# Nanobody variants against UPF0102 protein AUH10_10705

The target is UPF0102 protein AUH10_10705 from Pseudomonadota.

Target sequence: MTPPLGTPHESGRRAEELAADFLRSQGFEILERNYRRRLGELDIIAERAGVLVIAEVRTRSSTAFGGAAASVDRRKQQRITRAAAALLQQRADLSRLPVRFDVIVVWDAVGAAPRIEWLQHAFEAC

Starting nanobody, numbered sequentially along the chain: DVQLVESGGGLVQPGGSLRLSCAASGFTSSEAYEGWFRQAPGKEREFIGTINLSKGFTWYAVSEKGRFTISRDNSKNTLYLQMNSLRPEDTAVYYCARINISPSRGIRRYWGQGTLVTVSS

All structures and rankings here come from computation, not from measurements of binding.

## Round 1: Y33R

The starting design is the first reference. Its CDR1 Tyr33, changed here to arginine, hydrogen-bonds to target Asp21 and lies against Asp21, Arg24 and Ser25 on a helix. The variant ranks worse. It has no reliable pose, but a flexible cation plausibly fits poorly where a ring sat beside target Arg24.

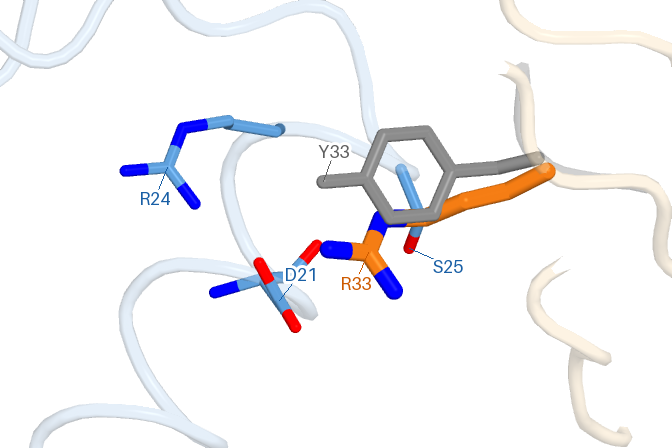
Y33R laid onto the reference pose, with the old side chain gray, the new one orange, and target Asp21, Arg24 and Ser25 blue. The close-ups each come from a single predicted structure, whose polar contacts are dashed; a bond that most other predictions lack is treated as absent in the text.

## Round 2: R109P

Proline replaces CDR3 Arg109, which hydrogen-bonds to the backbone of target Gln26 and sits near the like-charged target Arg48. The calculation disfavors the mutation. The binder's placement is uncertain, though proline's restricted backbone and missing amide hydrogen may distort CDR3.

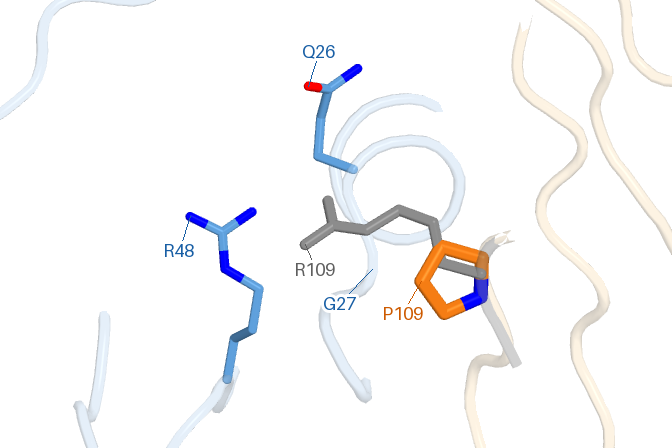
R109P on the reference pose, with target Gln26, Gly27 and Arg48.

## Round 3: F57K

In CDR2, Phe57 touches target Arg14, Leu18 and Pro114. Changing it to lysine is predicted to diminish binding. No dependable complex emerges, but lysine probably covers this partly hydrophobic patch less well and brings positive charge near target Arg14.

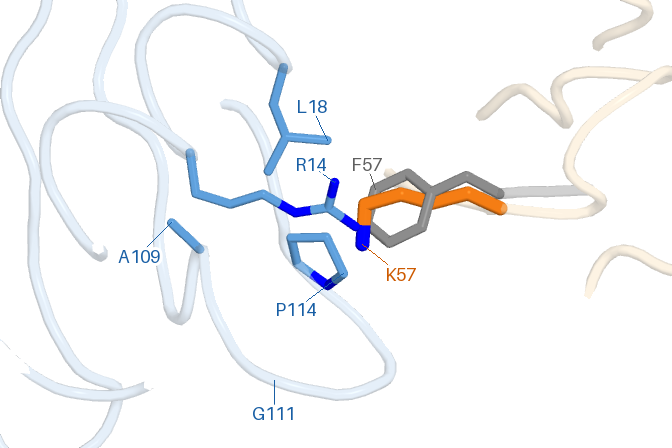
F57K on the reference pose, with target Arg14, Leu18 and Pro114.

## Round 4: Y33V

Valine takes the place of binder Tyr33, which rests on target Asp21, Arg24 and Ser25. This ranks worse than the reference and leaves the pose unresolved. Valine cannot form the side-chain hydrogen bond to Asp21 and is likely too short to reach the helix.

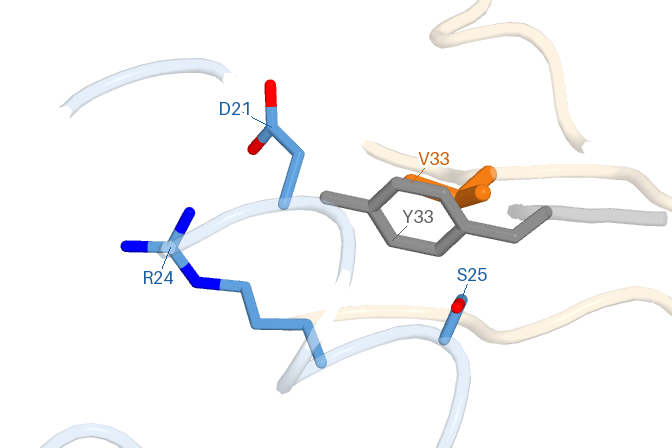
Y33V with target Asp21, Arg24 and Ser25.

## Round 5: F57Y

This mutation adds a hydroxyl to binder Phe57, the ring next to target Arg14, Leu18 and Pro114. The calculation favors it, and the variant becomes the reference.

Tyr57 keeps the Leu18 contact, gives up the other two and hydrogen-bonds to target Asp21. The gain probably comes from supplying a donor to that carboxylate while still covering the leucine with a ring.

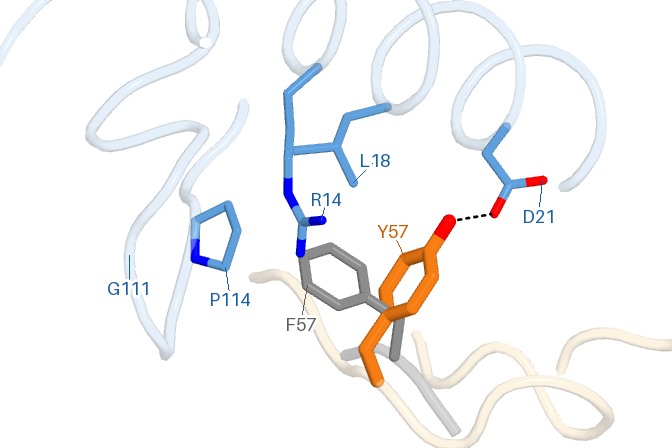
F57Y with target Arg14, Leu18, Asp21 and Pro114.

## Round 6: N52D

CDR2 Asn52, a hydrogen-bond partner of target Asp21, becomes aspartate. The ranking is about the same, and the mutation is not carried forward.

The modelled binder adopts a different pose, in which Asp52 forms a salt bridge with target Arg82. Repulsion from Asp21 may drive the shift, so the similar rank does not show that the original interface tolerates an acid here.

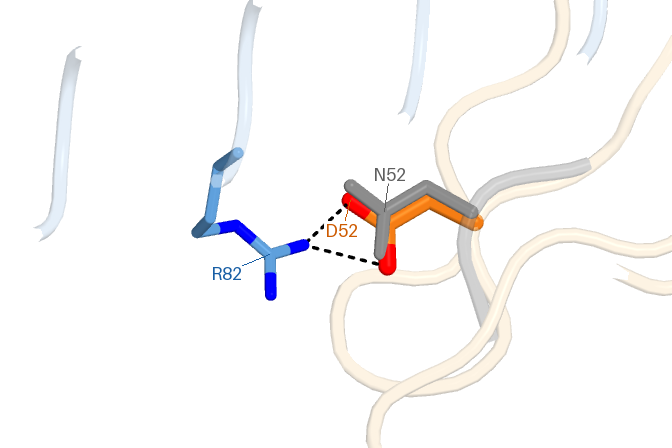
N52D with target Arg82, the earlier binder laid onto the new pose.

## Round 7: W59N

Asparagine replaces CDR2 Trp59, whose indole spans target Asp21, Phe22, Pro114 and Ile116. The variant ranks far worse and cannot be placed reliably. A small polar amide presumably leaves a gap where the indole bridged the target's helix and strand.

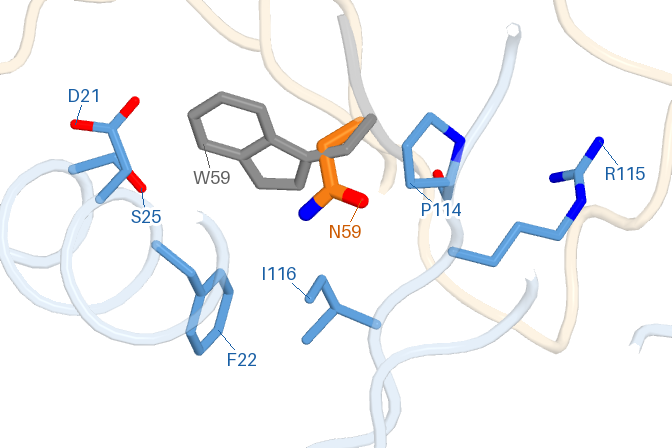
W59N on the reference pose, with target Asp21, Phe22, Pro114 and Ile116.

## Round 8: Y33N

Binder Tyr33, hydrogen-bonded to target Asp21 and touching Arg24 and Ser25, is changed to asparagine. Predicted binding diminishes sharply, with no trustworthy pose. Asparagine can donate a hydrogen bond, but it likely lacks the reach and flat surface needed here.

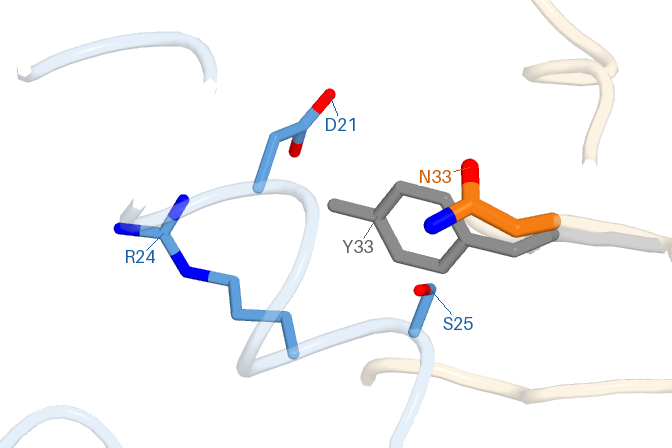
Y33N on the reference pose, with target Asp21, Arg24 and Ser25.

## Round 9: Y33R

Arginine is tried at binder position 33 with F57Y now present. The outgoing tyrosine still meets target Asp21, Arg24 and Ser25. The calculation strongly disfavors the change and settles on no clear pose. The added bond from binder Tyr57 to Asp21 apparently cannot make up for losing Tyr33.

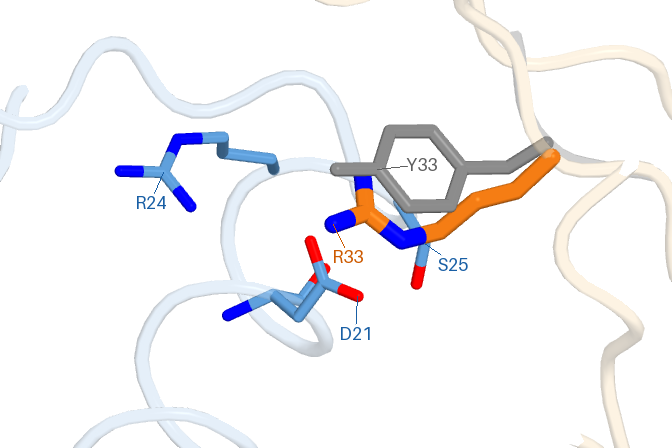
Y33R overlaid on the reference pose beside target Asp21, Arg24 and Ser25.

## Round 10: Y33W

Tryptophan substitutes for binder Tyr33 opposite target Asp21, Arg24 and Ser25. The result ranks far worse, and its contacts are uncertain. An aromatic ring alone seems insufficient, since the indole is bulkier and holds its donor in a different place from tyrosine's hydroxyl.

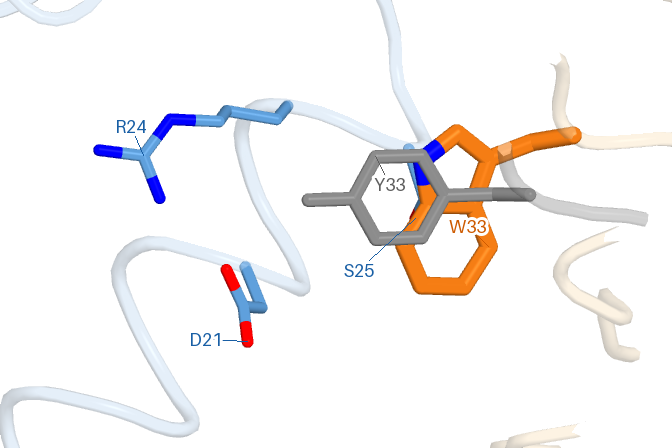
Y33W with target Asp21, Arg24 and Ser25.

## Round 11: I99R

CDR3 Ile99, which leans on target Ser25 and Gly27 in the reference, becomes arginine. This is predicted to diminish binding greatly. Without a dependable structure the cause is a guess, but a long, charged side chain may be hard to bury at the end of the target helix.

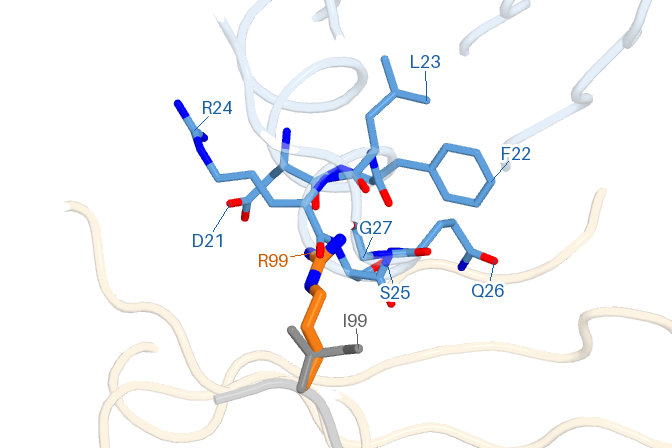
I99R on the reference pose, with the target stretch from Asp21 to Gly27.

## Round 12: R109K

Lysine replaces binder Arg109, which bonds to the backbone of target Gln26 and lies close to target Arg48. The variant ranks better, making F57Y/R109K the reference.

Lys109 makes no persistent contact with the target, so no new interaction explains the gain. The Gln26 bond appears dispensable. Lysine is still positive, but it may keep its charge farther from Arg48 without constraining the backbone as proline would.

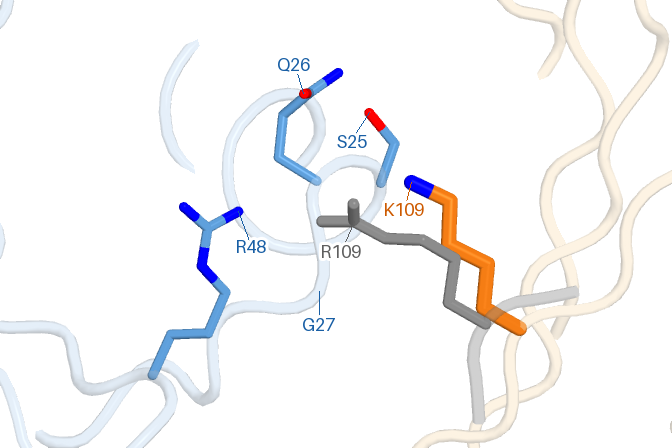
R109K with target Ser25, Gln26, Gly27 and Arg48.

## Round 13: W59R

Binder Trp59 now contacts target Leu18, Asp21, Phe22, Ser25, Pro114 and Ile116. Arginine in its place is heavily disfavored by the calculation, which yields no credible pose. Although arginine is large and could pair with Asp21, it probably cannot replace a broad ring against so much nonpolar surface.

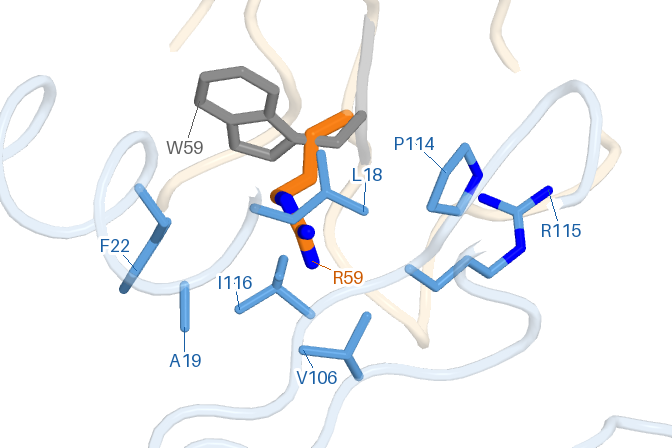
W59R on the reference pose, with target Leu18, Phe22, Pro114 and Ile116.

## Round 14: Y33K

Binder Tyr33, still against target Asp21, Arg24 and Ser25, is mutated to lysine. The design ranks far worse and its placement is unclear. Any attraction to Asp21 is presumably outweighed by the lost ring and the nearby charge of Arg24.

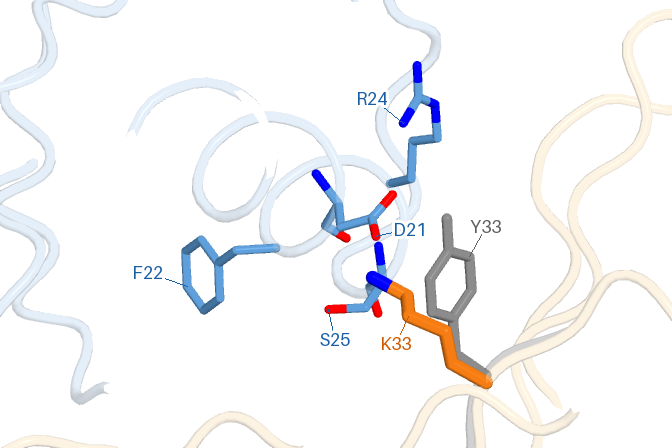
Y33K on the reference pose, with target Asp21, Phe22, Arg24 and Ser25.

## Round 15: Y57A

Alanine replaces binder Tyr57, which covers target Leu18 and hydrogen-bonds to Asp21. The mutation is predicted to diminish binding by a wide margin. No firm pose is available, but a methyl group is unlikely to preserve either interaction. Together with F57K, this suggests that the position needs a ring.

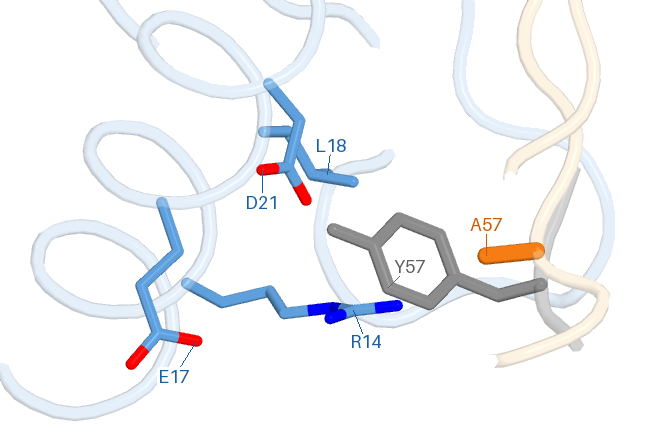
Y57A with target Arg14, Glu17, Leu18 and Asp21.

## Round 16: Y33R

Arginine replaces binder Tyr33 in the F57Y/R109K reference, where the tyrosine again touches target Asp21, Arg24 and Ser25. The variant ranks far worse, with no well-defined complex. The preference for tyrosine seems to hold across these backgrounds.

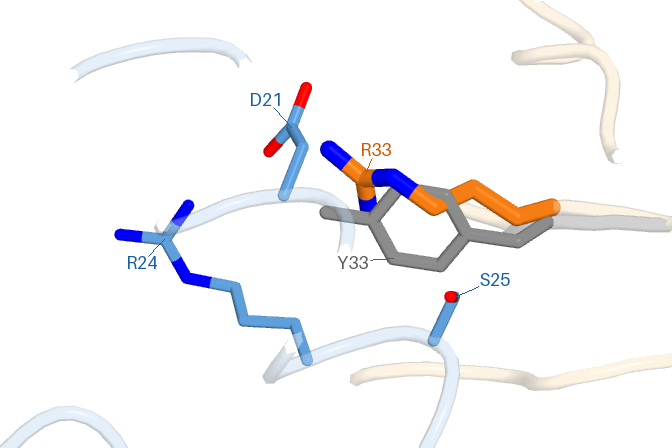
Y33R superposed on the reference pose near target Asp21, Arg24 and Ser25.

## Round 17: I101H

CDR3 Ile101, which rests against target Arg24, becomes histidine. The mutation is predicted to boost binding greatly and is carried forward.

His101 stays against Arg24 and adds a hydrogen bond to its backbone, which isoleucine's side chain cannot do. Arg24 also gains a salt bridge with binder Glu31 and a hydrogen bond with binder Tyr33, while binder Val62 loses contact with target Arg115. The flat, polar imidazole may help organize a network around Arg24, so the benefit probably extends beyond its own bond.

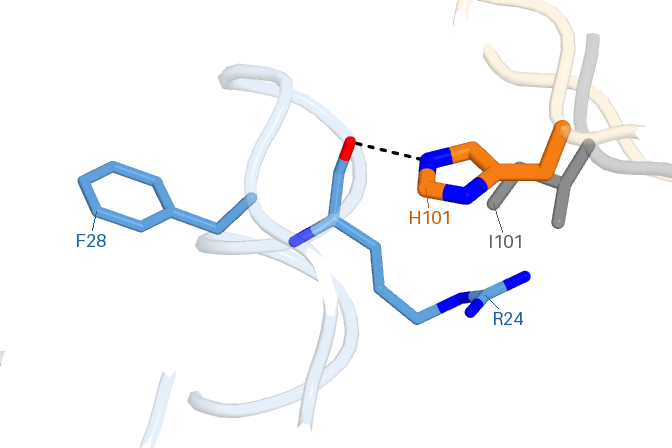
I101H with target Arg24 and Phe28.

## F57Y/I101H/R109K

The best design overall carries F57Y/I101H/R109K. It ranks far better than the start, and its interface is predicted with confidence.

Final sequence: DVQLVESGGGLVQPGGSLRLSCAASGFTSSEAYEGWFRQAPGKEREFIGTINLSKGYTWYAVSEKGRFTISRDNSKNTLYLQMNSLRPEDTAVYYCARINHSPSRGIRKYWGQGTLVTVSS

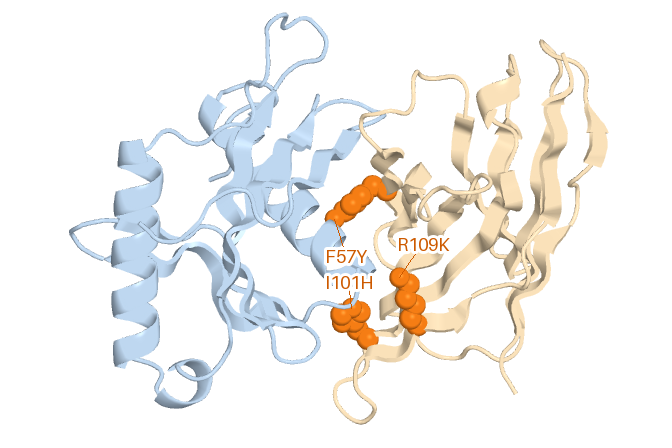
The final complex, with the target pale blue, the binder pale orange and the F57Y/I101H/R109K side chains as orange spheres.

## What this target wants from a binder

The predictions favor rings that lie against the target helix from Leu18 to Ser25 and offer hydrogen bonds to Asp21 and Arg24. On the binder, this means tyrosine at 33, where every substitute tried ranks lower, tyrosine at 57 and histidine at 101. Tryptophan is preferred at 59, reaching from target Phe22 to Pro114 and Ile116. Isoleucine outranks arginine at 99, and lysine is the best residue tried at 109, where no direct contact seems necessary.

In the final model, binder Asn52 also bonds to target Asp21. Binder Tyr60 pairs backbone to backbone with target Pro114 and Ile116, and binder Val62 does so with Ile116, although neither framework position is tested.

The calculations disfavor positive side chains at binder positions 33, 57, 59 and 99, even with the target's acidic Asp21 in the site. They also argue against shrinking the aromatic residues at 33, 57 and 59, enlarging Tyr33 to tryptophan, or placing proline at 109.